# Designing a minibinder against biogenesis of lysosome-related organelles complex 1 subunit 7

The target is biogenesis of lysosome-related organelles complex 1 subunit 7, from Poaceae.

Target sequence: MGPSVMDGADLPSSSAAAGDRRPESAGHGSGAEDERAAYPPERCEALAAAIAGVLGGALREHEARAAATARSQDEVAAAIDRLNRELDRLLENAPSLVIMQHSARISTIRKRISALNMLLKSIQRRIDNIDRVISTGLTSDHSSPVQSQSLKPK

Starting binder sequence: MNEKEISEIIKQLRRIVDGLKELREVLKSNNLSDDEKFEKIEKILDKIEESVKILDKIVEKLAKAIKKS

Predicted complex (target, then binder):
């Protein structure tokens, strides 16, 4: 495994999510009029409440859907693991005559199960990516840090 | 917009789990002849493969919708 990690990616000033972009974006130090506590408190609270209400609802719905999807993916992975173990046991314990009589069938069945496993793993990665993209957009808008921030594949 | 697709994804994943469980039960069965056992395995795989194809299409559709926005 090449750690093509050359990318000082960890040296945060450059990538990603974690190293939020201290965005020197425009207007940063010069528009000083809205610094902190200069704002009337009740107006800030009303705006924050309105934003939190809209974002909180969308975030909660996404989190519920992501959790249900993750549970279903875990169940699929576990079912495939159990299926593979039972198939191995069948082949280890089957009489040689049975295996010879059905060898082409057994070979085809193994190939179909292997192909299913590969396709399902690909689908799972794509679902995880979709969930990560959606979560990132909602999390940026809603600053409530819930867990399940593991956007990295393990 | 995405809610129907995500709900359908969960539904298909559940169908796949149920099919895999059924397949495992056939593998464990002691009261089926070998021909009956392999025939059932093949038919259950047909159903699982159909569900996986549907799931694959839904996930691709959702991924394209997200890239478009």

Every structure and binding outcome here comes from computational prediction rather than measurement.

## Mutant 1: valine in place of Ile66

Ile66, near the end of binder helix 2, rests against target Ile130, Val133 and Ile134. In the valine mutant, predicted recognition of the target is intact. The shorter side chain loses Ile130 but keeps the other two partners, which apparently suffice. The starting design remains the running best.

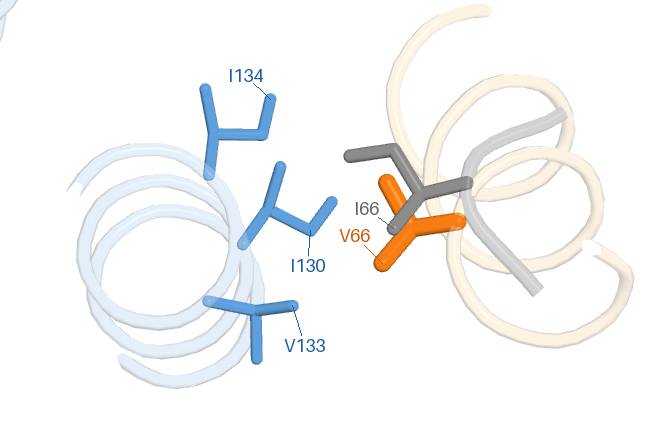
Valine (orange) in place of binder Ile66 (gray), with target Ile130, Val133 and Ile134 (blue). Throughout, dashed lines are the polar contacts of just the one model drawn; the text follows the consensus of the predictions, so the two can differ.

## Mutant 2: isoleucine in place of Glu39

Glu39, in binder helix 2, only grazes target Arg105. The binder with isoleucine here should bind as avidly as the running best, according to the model. Isoleucine also just brushes Arg105, so the position is probably too peripheral for a hydrophobic group to help. Glu39 stays.

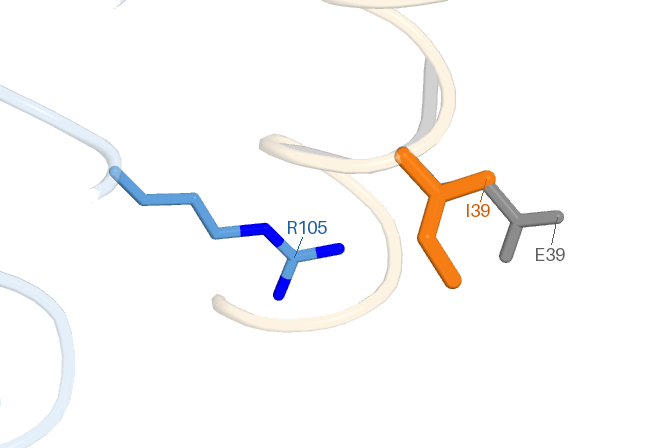
Isoleucine in place of binder Glu39, with target Arg105.

## Mutant 3: glutamine in place of Glu49

Glu49, in binder helix 2, forms a salt bridge with target Arg112 and lies against Leu116. The prediction for the glutamine mutant is no gain, no loss. The neutral amide hydrogen-bonds to Arg112 and still meets Leu116, suggesting that a polar partner can stand in for a charged one. The substitution is not carried forward.

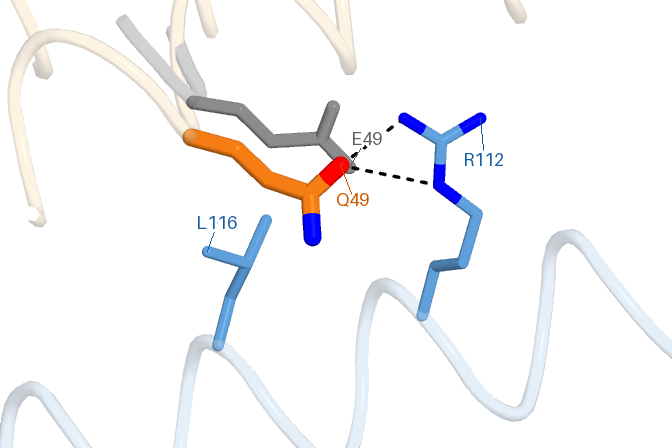
Glutamine in place of binder Glu49, with target Arg112 and Leu116.

## Mutant 4: aspartate in place of Glu42

Glu42, in binder helix 2, pairs its charge with target Arg105 and leans on both that residue and Ile109. Modeling suggests that, with aspartate here, the binder retains its affinity. The shorter acid gives up those contacts and pairs with target Arg112, so one salt bridge may compensate for another. Glu42 is retained.

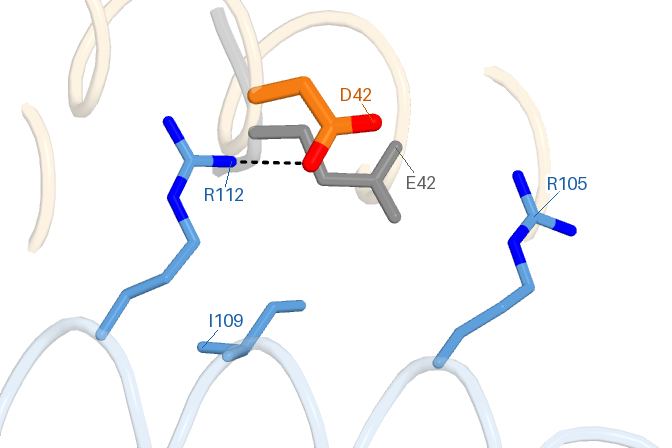
Aspartate in place of binder Glu42, with target Arg105, Ile109 and Arg112.

## Mutant 5: alanine in place of Leu62

Leu62, in binder helix 2, sits against target Ile130. Evaluated with alanine here, the binder is predicted to bind as strongly as the running best. Alanine scarcely reaches Ile130, but binder Met1 now meets that residue and binder Asp56 meets target Ile123, perhaps offsetting the loss. The running best is unchanged.

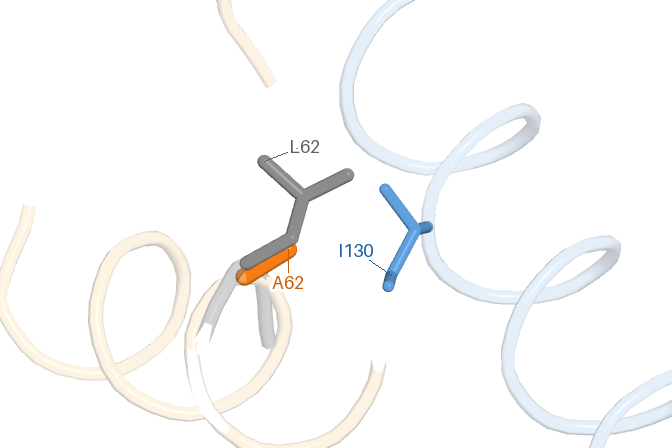
Alanine in place of binder Leu62, with target Ile130.

## Mutant 6: asparagine in place of Leu13

Leu13, in binder helix 1, contacts target Ser72. In the asparagine mutant, computed recognition of the target is preserved. Asparagine hydrogen-bonds to Ser72 and also touches target Val76, while binder Leu62 and Ala63 lose contact with target Ile130. The new bond may only repay the cost of taking an amide out of water. Leu13 stays.

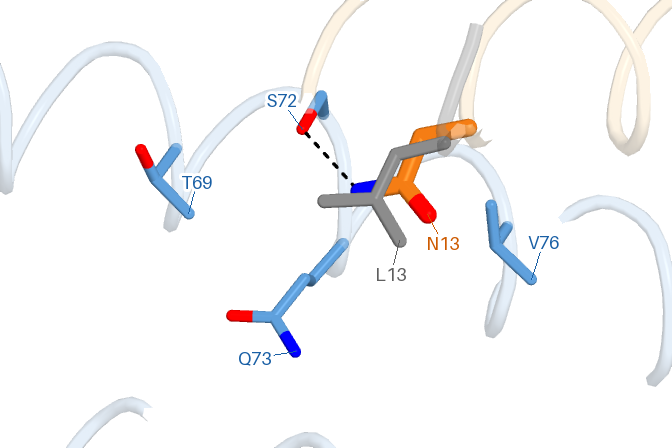
Asparagine in place of binder Leu13, with target Thr69, Ser72, Gln73 and Val76.

## Mutant 7: tyrosine in place of Ile6

Ile6, early in binder helix 1, lies against target Arg65. The binder with tyrosine here is expected to bind more avidly than the running best.

Tyrosine keeps Arg65, reaches target Asp131 and Ile134, and hydrogen-bonds to Asp131. The likely advantage is that a long ring tipped with a hydroxyl can span both target helices, offering packing and a polar bond together. Other shifts may contribute: binder Glu3 no longer sits near the like-charged target Glu61, and binder Phe38 gains target Ile109, although binder Leu27 loses target Leu83. This mutant becomes the running best.

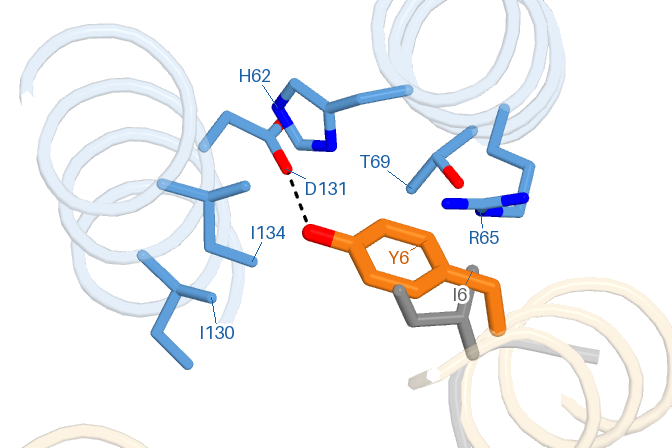
Tyrosine in place of binder Ile6, with target residues including Arg65, Asp131 and Ile134.

## Mutant 8: valine in place of Ile66

With Tyr6 present, binder Ile66 still touches target Ile130, Val133 and Ile134. The valine mutant shows neither gain nor loss in predicted binding. Again only the Ile130 contact goes, and it seems dispensable in this background too. Ile66 is retained.

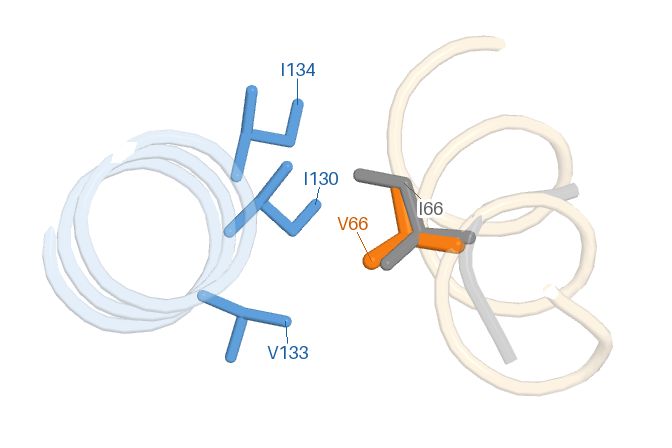
Valine in place of binder Ile66, with target Ile130, Val133 and Ile134.

## Mutant 9: isoleucine in place of Leu27

Leu27, late in binder helix 1, rests on target Glu86 and Leu87. Modeling suggests that the binder keeps its affinity upon substitution with isoleucine. The new residue holds both partners and adds target Leu90, but the two isomers probably bury similar amounts of hydrophobic surface. Leu27 stays.

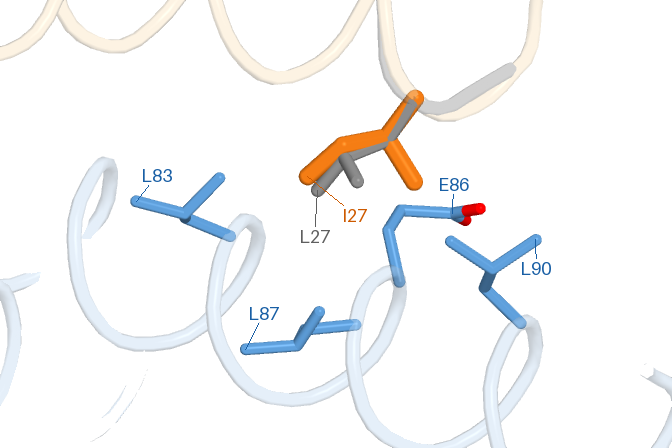
Isoleucine in place of binder Leu27, with target Leu83, Glu86, Leu87 and Leu90.

## Mutant 10: serine in place of Asp46

Asp46, in binder helix 2, makes a salt bridge with target Arg112. With serine here, the binder is computed to bind as strongly as the running best. Serine hydrogen-bonds to the same arginine, and nearby binder Glu49 may already supply enough negative charge. The substitution is set aside.

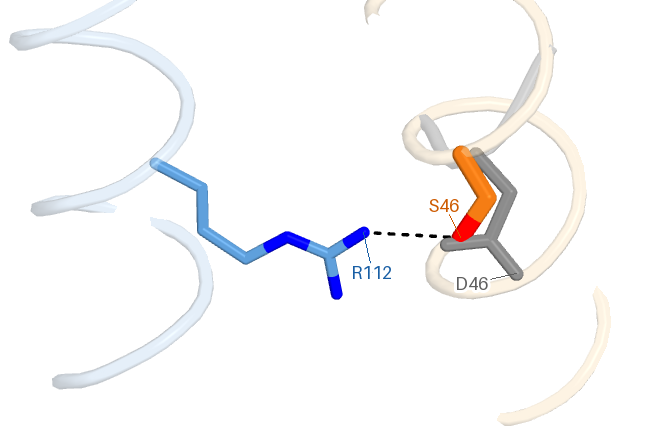
Serine in place of binder Asp46, with target Arg112.

## Mutant 11: tyrosine in place of Leu20

Leu20, in binder helix 1, nestles against target Ala79 and Ile80. In the tyrosine mutant, predicted recognition of the target is poorer.

Tyrosine keeps both partners and adds target Leu83, so its contacts alone do not explain the decline. One possibility is that a bulky ring with a polar tip fits badly in this hydrophobic stretch. Binder Arg24 also comes close to target Arg82, which could add repulsion. The running best keeps Leu20.

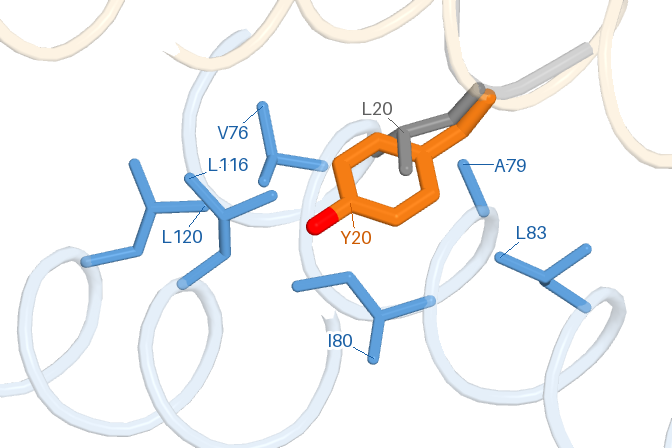
Tyrosine in place of binder Leu20, with target residues including Ala79, Ile80 and Leu83.

## Mutant 12: tyrosine in place of Asp34

Asp34, at the start of binder helix 2, touches target Val98. The tyrosine mutant is a keeper, predicted to bind the target better.

The ring retains Val98 and extends to target Leu90 and the loop residues Ala94 and Pro95. Elsewhere, binder Leu45 gains contact with target Ile113. The nonpolar patch around the loop offers little to a short carboxylate, and an aromatic ring probably covers it more effectively. The running best now carries Tyr6 and Tyr34.

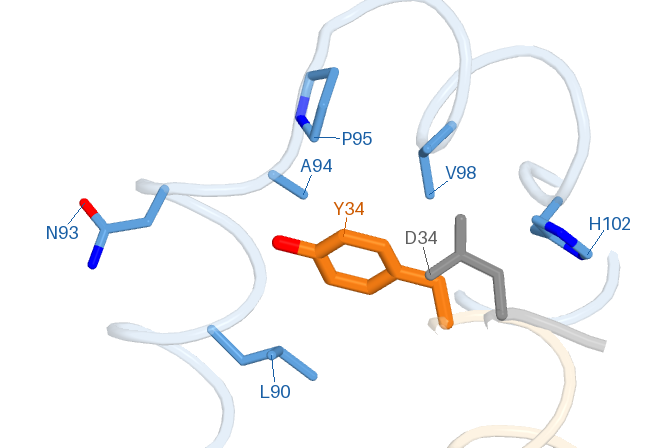
Tyrosine in place of binder Asp34, with target residues including Leu90, Ala94, Pro95 and Val98.

## Mutant 13: histidine in place of Glu60

In the running best, Glu60 of helix 2 forms a salt bridge with target Arg126. Modeling suggests that affinity holds when histidine takes its place. Histidine finds no lasting partner on the target, so the bridge appears to add little, perhaps because binder Asp56 also pairs with Arg126. Glu60 stays.

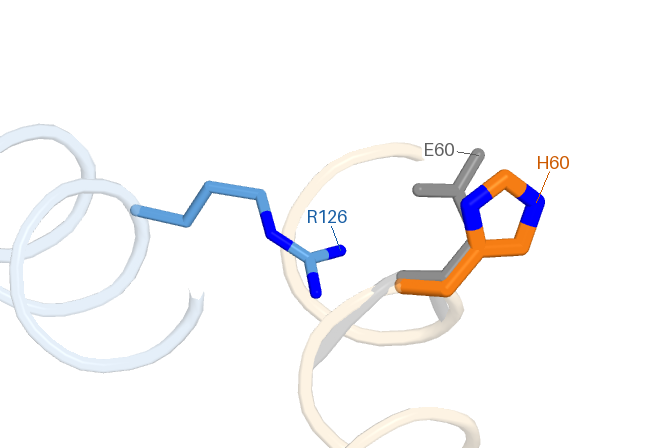
Histidine in place of binder Glu60, with target Arg126.

## Mutant 14: isoleucine in place of Leu27

With both tyrosines present, binder Leu27 contacts target Leu83, Glu86 and Leu87. Evaluated in this background, the isoleucine mutant is predicted to bind as strongly as the running best. It trades target Leu83 for Leu90, plausibly an even exchange of hydrophobic partners. Leu27 is retained.

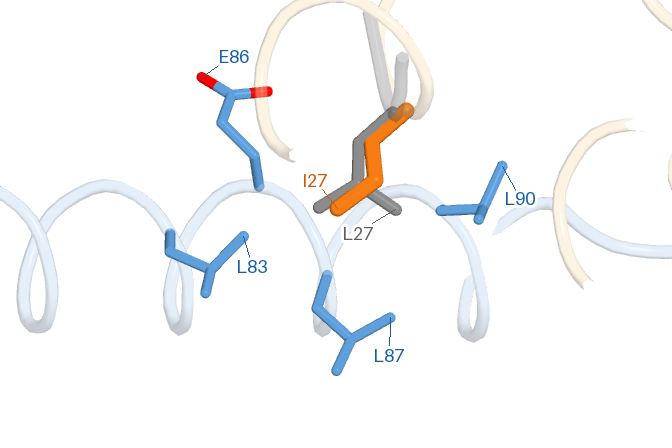
Isoleucine in place of binder Leu27, with target Leu83, Glu86, Leu87 and Leu90.

## Mutant 15: aspartate in place of Lys21

Lys21, in binder helix 1, has no persistent contact with the target. In the aspartate mutant, modeled recognition is essentially unchanged. Aspartate does form a salt bridge with target Arg82, but such pairs often yield little when water competes for the charges, as it may here. Lys21 stays.

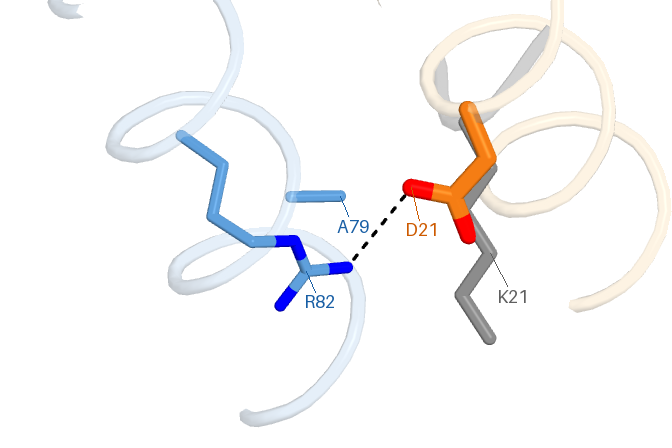
Aspartate in place of binder Lys21, with target Ala79 and Arg82.

## Mutant 16: valine in place of Ile66

In the binder carrying Tyr6 and Tyr34, Ile66 lies against target Ile130, Val133 and Ile134. With valine here, predicted recognition of the target is again intact. Valine keeps Val133 and Ile134, supporting the inference that isoleucine's extra carbon matters little. The running best is unchanged.

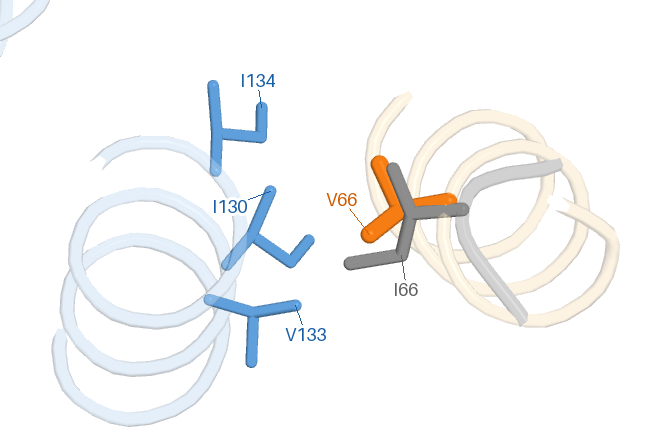
Valine in place of binder Ile66, with target Ile130, Val133 and Ile134.

## The final design: tyrosine in place of Ile6 and Asp34

The best design overall is mutant 12, whose two tyrosines together give far better predicted binding than the start, with a confidently modeled interface.

Final binder sequence: MNEKEYSEIIKQLRRIVDGLKELREVLKSNNLSYDEKFEKIEKILDKIEESVKILDKIVEKLAKAIKKS

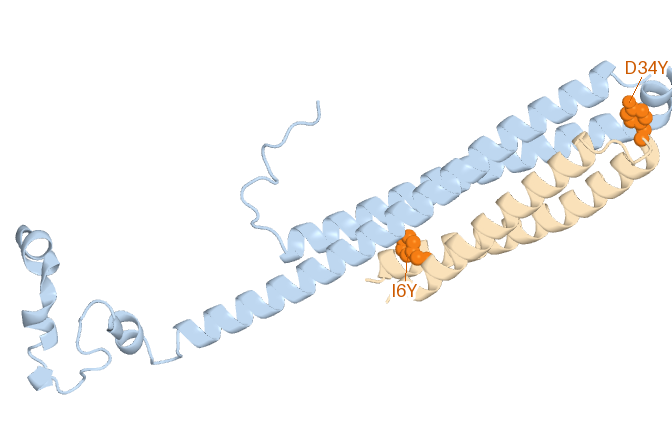
The final complex, with the target pale blue, the binder pale orange, and binder Tyr6 and Tyr34 as orange spheres.

## What this target wants from a binder

The predictions favor a long hydrophobic face with an aromatic residue at each end. Tyrosine at binder position 6 spans target Arg65 and Asp131, hydrogen-bonding to the latter. Tyrosine at position 34 covers target Leu90, Ala94, Pro95 and Val98.

Between them, binder Ile16, Val17, Leu20, Leu23 and Leu27 follow the target helix around Val76 to Leu87. Binder Phe38, Leu45, Val52 and Val59 follow the other, from His102 to Ile127. Most of these positions are untested, so their importance is inferred from contacts. Where tested, similar aliphatic residues are interchangeable: leucine or isoleucine at 27, and isoleucine or valine at 66. The substitution to avoid is tyrosine at 20, where the predictions prefer the smaller, wholly nonpolar leucine.

Binder acids at 42, 46, 49, 56 and 60 complement target Arg105, Arg112 and Arg126, yet the individual salt bridges removed, swapped or added leave predicted binding about the same. The models favor keeping the hydrophobic middle and extending the packing at its ends.